# Substitutions in a nanobody against a CRP-like cAMP-binding protein

Target, the CRP-like cAMP-binding protein of Novispirillum itersonii: MRPYSDTPSTFERIGPRQYRVREGICLFREGQPGTGAFLIESGRVELTRKIRGSQTLLAVAGPGELIGEMALIDGEPRSATAITTVETILRAIPARDFCSQLQQLDPMTRMILRKMTRLVRRANDTLIFNPSTGQNDVNQ

Starting nanobody, numbered sequentially along the chain: QVQLQESGGGLVQAGGSLRLSCAVSGISANELLTYWYRQAPGKQRELVAIILEDGIIVYADSAKGRFTISRDNTKNTVYLQMDNLKPEDTAVYYCNAQRGDDNYWGQGTQVTVSS

In silico complex, binder last:
């Protein structure tokens, strides 16, 4: 049986590093290594984490927001699963390019970025251990 | 002319590993948005993994953390490494690539996982 030649793509390239992504697409999953980050140009992405078998919403990201950067800043695995909830336009930032920009920063600025990333990861962990305090958006 | 040729399928015992290859000719693989799909008999085709032109990788739920997509630009080939294979991974695996409005498909390679 031949494959269907008209299967719609889940990612459609619409320009340099720019993609139209269908609703319901997992951009990256908690625990995976970071291969890049995304700047949201339009649409909506939910960031979730699995807690006791259930996906728990940590944050919602919309236009102008960067997602997936924490794994590139600190080298730790993805802290959350990112899923589009509507048709979303993204600009992709490969890890190579992001990390090159990090290396051009002075050591103090790099230290501050790593500290802030650690604080966000710790806050997400506190939501897991203290569910009653987890109603706030972790990105404010 | 752009062509995709899959290889590396076969029969493997559960728990085993296979590496699928998608050899690209007629264009550099780093100019393509490349997908691995699979289709089991009687099922709809489902996405397994994507590698973007710039090297960013996206995995679908079907990859289950056991599959790894990669690209070797010196061999102009995209790979799907499949580890800890299970009978439910039995399917025909297809390489698909996009450049602008053009879509290219390989003919598929059969993967059969016996228990």
């Amino acid at each position: 049986m031949r494959p269907y030649s008209d299967t719609p793509s889940t990612f459609e390239r619409i320009g340099p590093r720019q993609y139209r992504v269908r609703e319901g697409i997992c951009l990256f999953r908690e625990g995976q290594p970071g291969t890049g980050a995304f700047l949201i140009e339009s649409g909506r992405v939910e960031l979730t984490r699995k807690i006791r078998g259930s996906q728990t919403l940590l944050a919602v990201a919309g236009p102008g927001e960067l997602i997936g950067e924490m794994a590139l800043i600190d080298g730790e695995p993805r802290s959350a699963t990112a899923i589009t909830t509507v048709e979303t336009i993204l600009r992709a930032i490969p890890a190579r390019d992001f990390c090159s920009q990090l290396q051009q920063l002075d050591p103090m600025t790099r230290m501050i970025l790593r500290k802030m990333t650690r604080l966000v990861r710790r806050a997400n962990d506190t939501l897991i251990f203290n569910p009653s305090t987890g109603q706030n958006d972790v990105n404010q | 002319q752009v062509q995709l040729q899959e290889s590396g399928g076969g029969l493997v015992q559960a728990g085993g590993s296979l590496r699928l290859s998608c050899a690209v000719s007629g264009i550099s693989a780093n100019e393509l948005l490349t997908y691995w799909y699979r289709q089991a008999p009687g099922k709809q085709r489902e996405l397994v993994a994507i590698i973007l032109e710039d090297g960013i990788i996206v995995y679908a739920d079907s990859a289950k953390g056991r599959f790894t997509i990669s690209r070797d630009n010196t061999k102009n080939t995209v790979y799907l490494q499949m580890d800890n294979l299970k009978p439910e991974d039995t399917a025909v695996y297809y390489c698909n690539a996009q450049r602008g409005d053009d879509n290219y498909w390989g003919q598929g390679t059969q993967v059969t996982v016996s228990s």

None of these binders was made or assayed; all structures and binding effects are computed predictions.

## Trial 1: L33N

Leu33, in the binder's CDR1, rested against target Phe11. The predicted effect of L33N on binding was neutral, and the starting design remained the current lead. Asn33 only grazed target Phe11 and Tyr19, and hydrogen bonds elsewhere to target Thr7 and Tyr19 disappeared. The leucine's hydrophobic contact apparently contributed little.

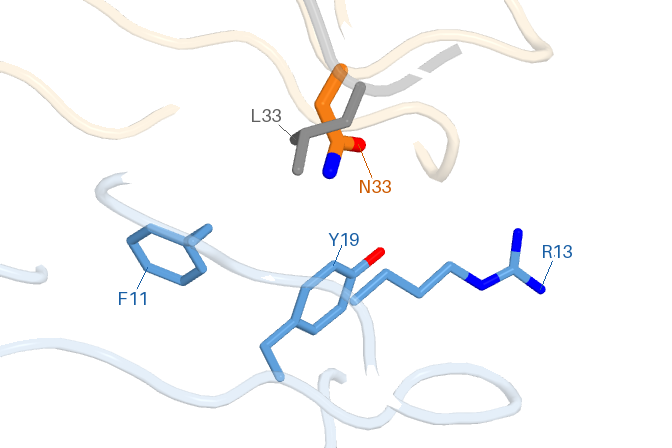
L33N beside target Phe11, Arg13 and Tyr19, with the old side chain gray, the new one orange and target residues blue. Throughout, dashed lines are the polar contacts of just the one model drawn; only those that persist from model to model count as bonds in the text.

## Trial 2: L52M+D54W

In CDR2, Leu52 lay against target Phe11 and Tyr19, and Asp54 against target Pro94. The L52M+D54W binder was predicted to fall far short of the current lead. It could not be placed reliably on the target. A more flexible methionine or a much bulkier tryptophan may have spoiled the fit, but their effects were not separated.

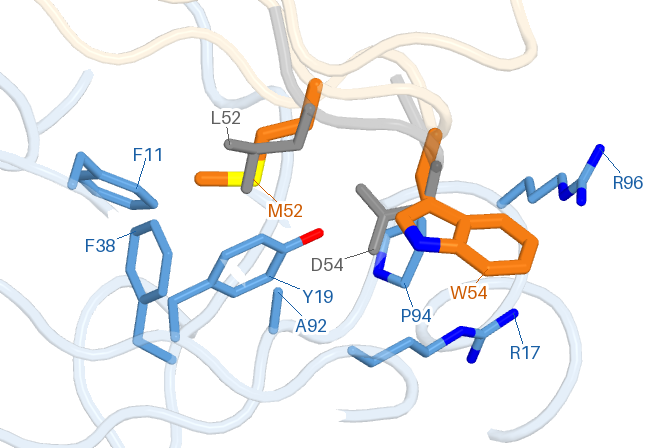
L52M+D54W with target residues including Phe11, Tyr19 and Pro94.

## Trial 3: V58A+Q98K

Val58 in CDR2 contacted target Phe11 and Leu27, while Gln98 in CDR3 skimmed target Ser9 and Phe11 through Arg13. By the model's reckoning, V58A+Q98K gave a stronger binder, which became the current lead.

Ala58 retained the Phe11 contact, and Lys98 only brushed Ser9. Binder Tyr59 gained a backbone-to-backbone hydrogen bond with target Cys26 and settled against target Arg29, although binder Leu33 loosened from Phe11 and binder Arg45 lost its bond to target Thr7. The smaller alanine may have let the neighboring backbone approach the target strand, but neither substitution was tried alone.

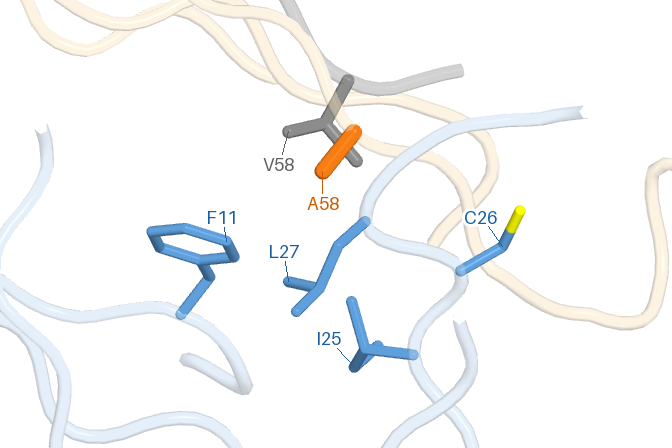
V58A with target Phe11, Ile25, Cys26 and Leu27.

## Trial 4: G55A

Gly55 in CDR2 made only glancing contact with target Thr35. G55A was predicted to be detrimental to binding and was dropped. Ala55 touched Thr35 just as lightly, and binder Ile57 lost its packing there, while binder Leu33 and Leu47 gained contacts with target Arg13 and Thr10, respectively. The loop probably depended on glycine's small size or backbone freedom.

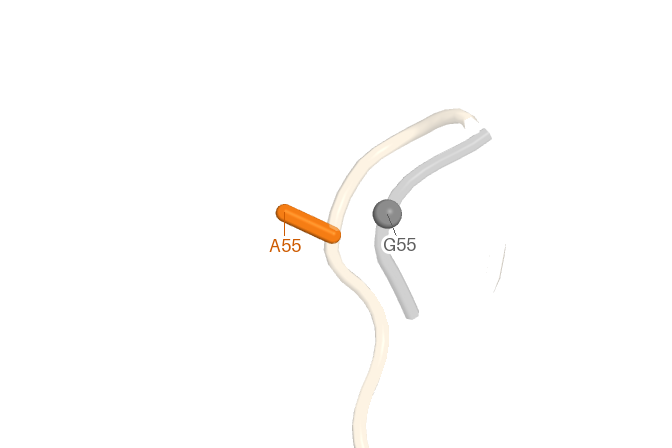
G55A, with no target residue near enough to be drawn.

## Trial 5: D54V+I56W

Binder Asp54 touched target Pro94, and Ile56, also in CDR2, nestled among target Gly36, Phe38, Ala92, Ile93 and Pro94. The computed effect of D54V+I56W on binding was strongly negative. No dependable complex emerged. Tryptophan may have been too large for the nonpolar site that held isoleucine, though the valine could also have been responsible.

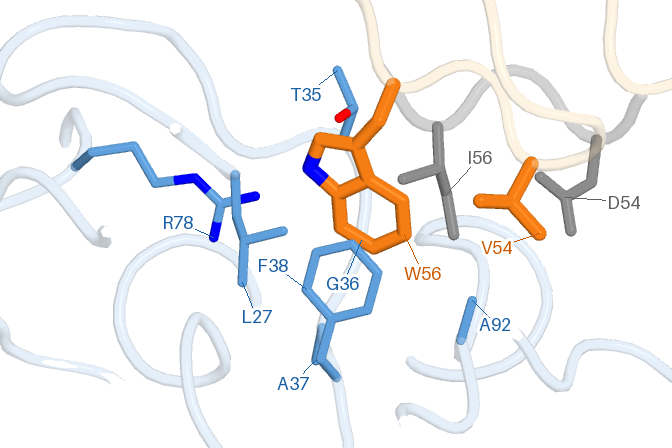
D54V+I56W with target residues including Thr35, Gly36, Phe38 and Ala92.

## Trial 6: L33D+Y35M

In the current lead's CDR1, Leu33 lightly touched target Phe11, Arg13 and Tyr19, while Tyr35 hydrogen-bonded to target Ser9 and the Phe11 backbone. The L33D+Y35M binder underperformed the current lead in the prediction.

Asp33 only grazed Tyr19, and Met35 found no lasting partner. Binder Glu53 lost its bond to Tyr19 and binder Ile57 its contact with target Thr35. A new salt bridge from binder Asp54 to target Arg17, and packing of binder Leu47 against target Thr10, did not compensate. The cost may have come from placing a charge near aromatic rings, removing the tyrosine hydroxyl, or both together.

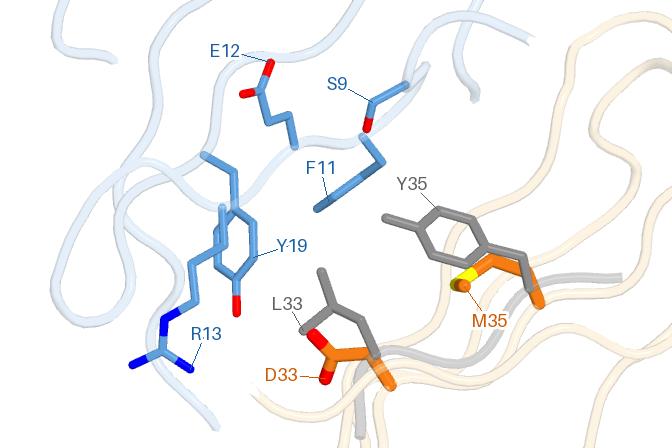
L33D+Y35M with target Ser9, Phe11, Glu12, Arg13 and Tyr19.

## Trial 7: L33D+I56W

Binder Leu33 sat loosely by target Phe11, Arg13 and Tyr19, and binder Ile56 occupied the patch around target Phe38. The model rated L33D+I56W a far weaker binder than the current lead. Its position on the target was uncertain. Since L33D had allowed a defined complex in trial 6 and neither I56W variant did, crowding by tryptophan was the likelier cause.

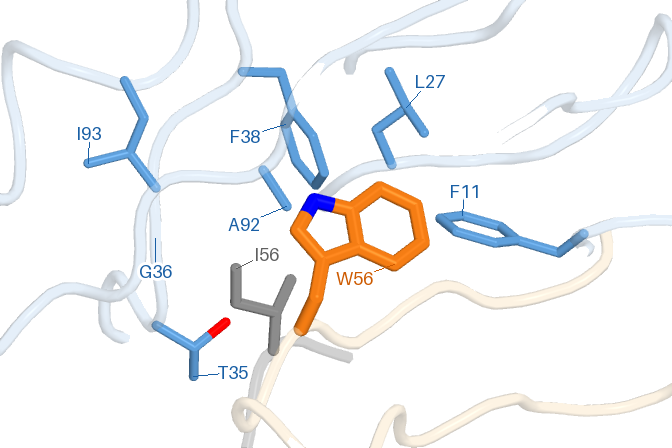
I56W, with the variant laid onto the earlier design's pose, near target Gly36, Phe38, Ala92 and Ile93.

## Trial 8: Y35W+D54N

Binder Tyr35 bonded to target Ser9 and the Phe11 backbone, and binder Asp54 leaned on target Pro94. Applied to this binder, Y35W+D54N was predicted to be highly detrimental to binding. There was no trustworthy structure from which to read contacts. The larger ring might have fitted poorly, but its effect could not be distinguished from the asparagine's.

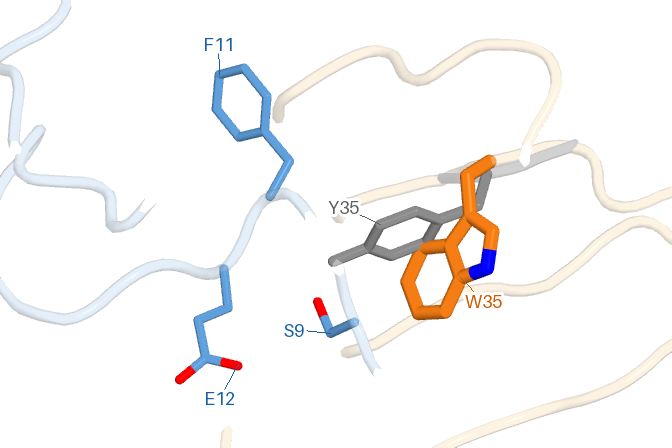
Y35W, with the variant laid onto the earlier design's pose, near target Ser9, Phe11 and Glu12.

## Trial 9: L52N

Binder Leu52 spanned the aromatic side chains of target Phe11 and Tyr19. The predicted effect of L52N on binding was severely negative. The model found no convincing arrangement of the partners. Asparagine is close to leucine in size but polar, suggesting that this site needed a well-fitted hydrophobic group.

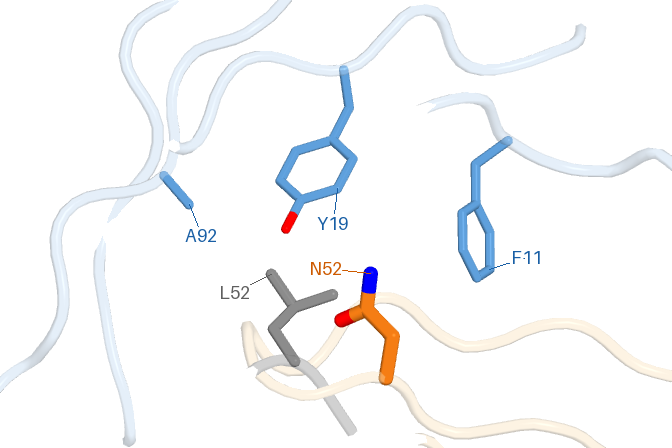
L52N with target Phe11, Tyr19 and Ala92.

## Trial 10: L33M+A58W

Binder Leu33 skirted target Phe11, Arg13 and Tyr19, while binder Ala58 sat directly against Phe11. The L33M+A58W binder was computed to perform far below the current lead. Its contacts could not be assigned. Tryptophan plausibly blocked the close backbone approach seen in trial 3, although a contribution from methionine was not excluded.

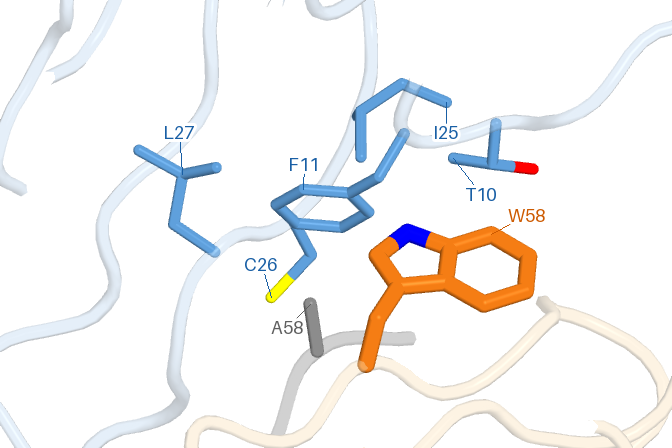
A58W with target Thr10, Phe11, Ile25, Cys26 and Leu27.

## Trial 11: D54N

Binder Asp54, next to target Pro94, was exchanged for its uncharged amide counterpart. By the model's reckoning, D54N gave a much weaker binder than the current lead. No reliable binding mode remained, so this substitution alone could have accounted for trial 8. The Pro94 contact did not explain such sensitivity.

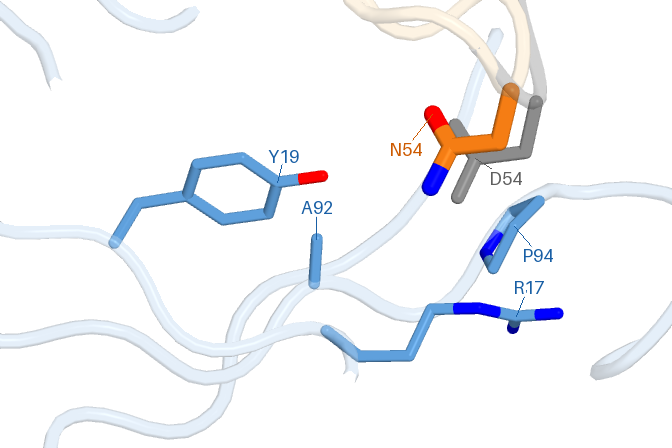
D54N with target Arg17, Tyr19, Ala92 and Pro94.

## Trial 12: G55I

Binder Gly55 lay just within reach of target Thr35. G55I was predicted to be very harmful to binding. The variant had no well-defined placement. Branched isoleucine fared worse than alanine had, supporting the inference that this part of CDR2 could not readily accommodate a side chain.

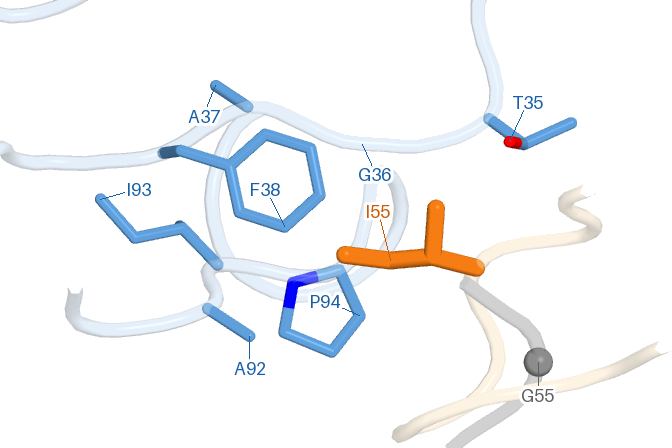
G55I with target residues including Thr35, Gly36, Phe38 and Pro94.

## Trial 13: Y35R+I50Y

Binder Tyr35 hydrogen-bonded to target Ser9 and the Phe11 backbone, while Ile50 in CDR2 pressed against Phe11. The modelled effect of Y35R+I50Y on binding was strongly negative. The interface could not be resolved with confidence. Added charge, added bulk or both may have disrupted the fit around Phe11.

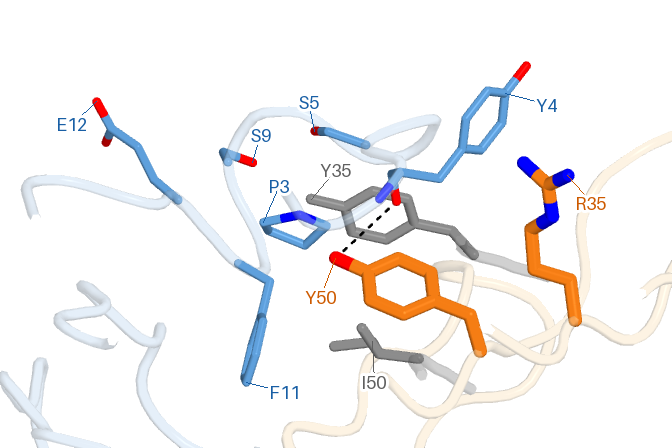
Y35R+I50Y with target residues including Ser9, Phe11 and Glu12.

## Trial 14: D54S+G100E

Binder Asp54 contacted target Pro94, whereas Gly100 in CDR3 had no consistent partner. The D54S+G100E binder was predicted to outperform the current lead and replaced it.

Ser54 preserved the Pro94 contact, and Glu100 just reached target Arg13. Compact serine may have suited the loop, or glutamate may have supplied some electrostatic attraction; neither could be credited alone. A negative charge at position 54 was evidently dispensable in this combination, so charge loss was at best an incomplete explanation for D54N.

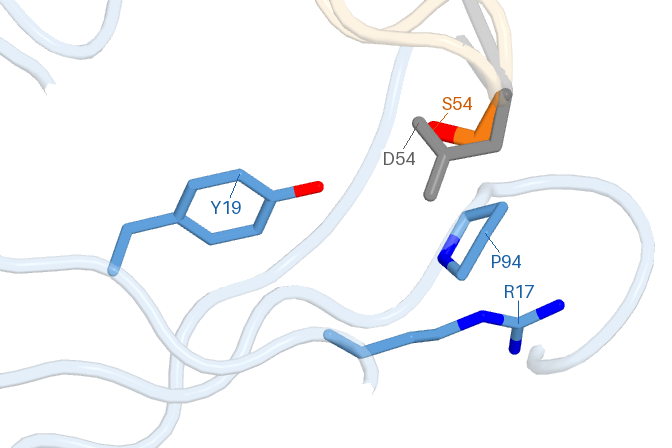
D54S with target Arg17, Tyr19 and Pro94.

## Trial 15: I57P

Ile57 in CDR2 lay against target Thr35 and hydrogen-bonded to it through the binder backbone. The model judged I57P a stronger binder, and it became the current lead.

Pro57 kept the packing without the hydrogen bond. Binder Leu33 gained contacts with target Glu12 and Tyr19, while binder Tyr37 drew away from target Thr7 and binder Ile56 from target Ala92. Proline restricts backbone motion and may have held CDR2 in a favorable shape, outweighing the lost bond.

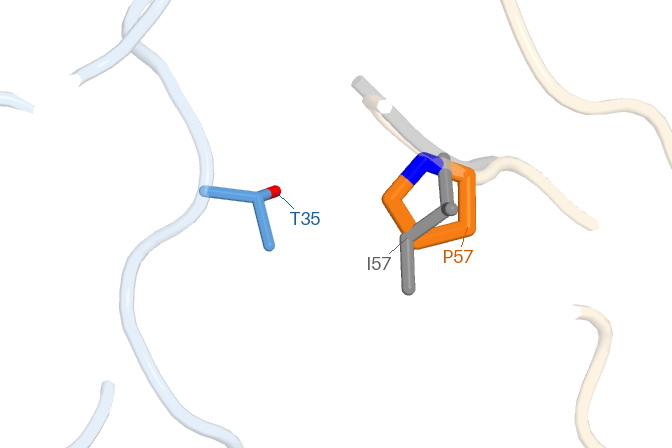
I57P with target Thr35.

## Trial 16: Y35M+Y59F

Binder Tyr35 now both rested on target Phe11 and bonded to its backbone. Tyr59 in CDR2 paired with the backbone of target Cys26 and lay against target Arg29. Y35M+Y59F was predicted to be neutral for binding and was not kept.

Phe59 preserved both interactions, which suggested that they needed no hydroxyl. Met35 scarcely reached Phe11, binder Ala58 lost its Phe11 contact, and binder Phe67 lost a backbone hydrogen bond to Arg29. New contacts may have compensated: binder Leu33 met Phe11, binder Ile50 met target Ile25, and binder Lys98 bonded to target Ser9.

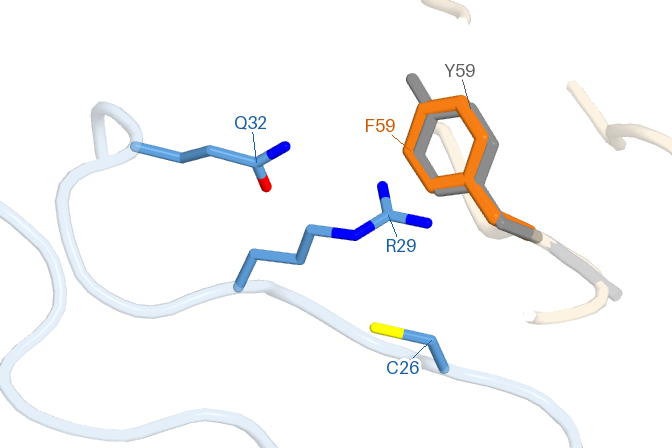
Y59F with target Cys26, Arg29 and Gln32.

## The resulting design

The best design came from trial 15 and carried D54S+I57P+V58A+Q98K+G100E. Its predicted binding was far better than that of the starting nanobody, and its interface was modelled with confidence.

Final sequence: QVQLQESGGGLVQAGGSLRLSCAVSGISANELLTYWYRQAPGKQRELVAIILESGIPAYADSAKGRFTISRDNTKNTVYLQMDNLKPEDTAVYYCNAKREDDNYWGQGTQVTVSS

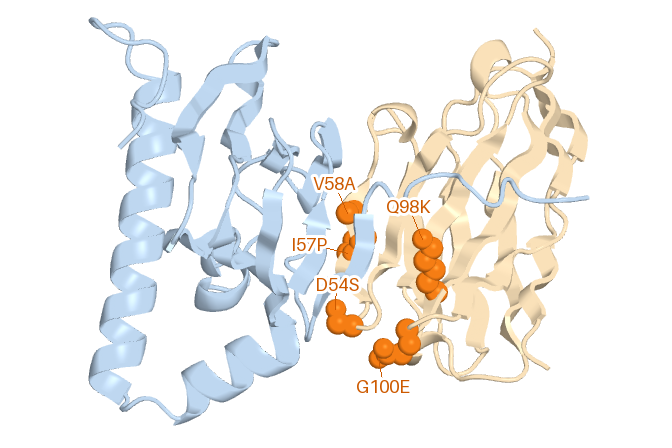
The whole final complex, with the target pale blue, the binder pale orange and side chains that differ from the start as orange spheres.

## What this target wants from a binder

The predictions favored an interface carried mainly by a compact CDR2. Binder Ile50, Leu52 and Ala58 supplied aliphatic surfaces around target Phe11, with Leu52 also covering target Tyr19, and binder Ile56 fitted against target Thr35, Gly36 and Phe38. Glycine was preferred at binder position 55 and proline at 57. Serine at 54 and alanine at 58 were also favored, though each arrived with a CDR3 substitution.

Hydrogen bonds bordered this core, from binder Tyr35 to the target Phe11 backbone, binder Glu53 to target Tyr19, and the backbone of binder Tyr59 to target Cys26. There was some latitude outside the core: the binder tolerated asparagine at 33, and methionine at 35 together with phenylalanine at 59.

The predictions most clearly disfavored asparagine at 52 or 54 and added side chains at 55. Large aromatic replacements at 35, 50, 54, 56 and 58, and charges at 33 or 35, also appeared only in poorer designs, although that evidence came entirely from paired substitutions.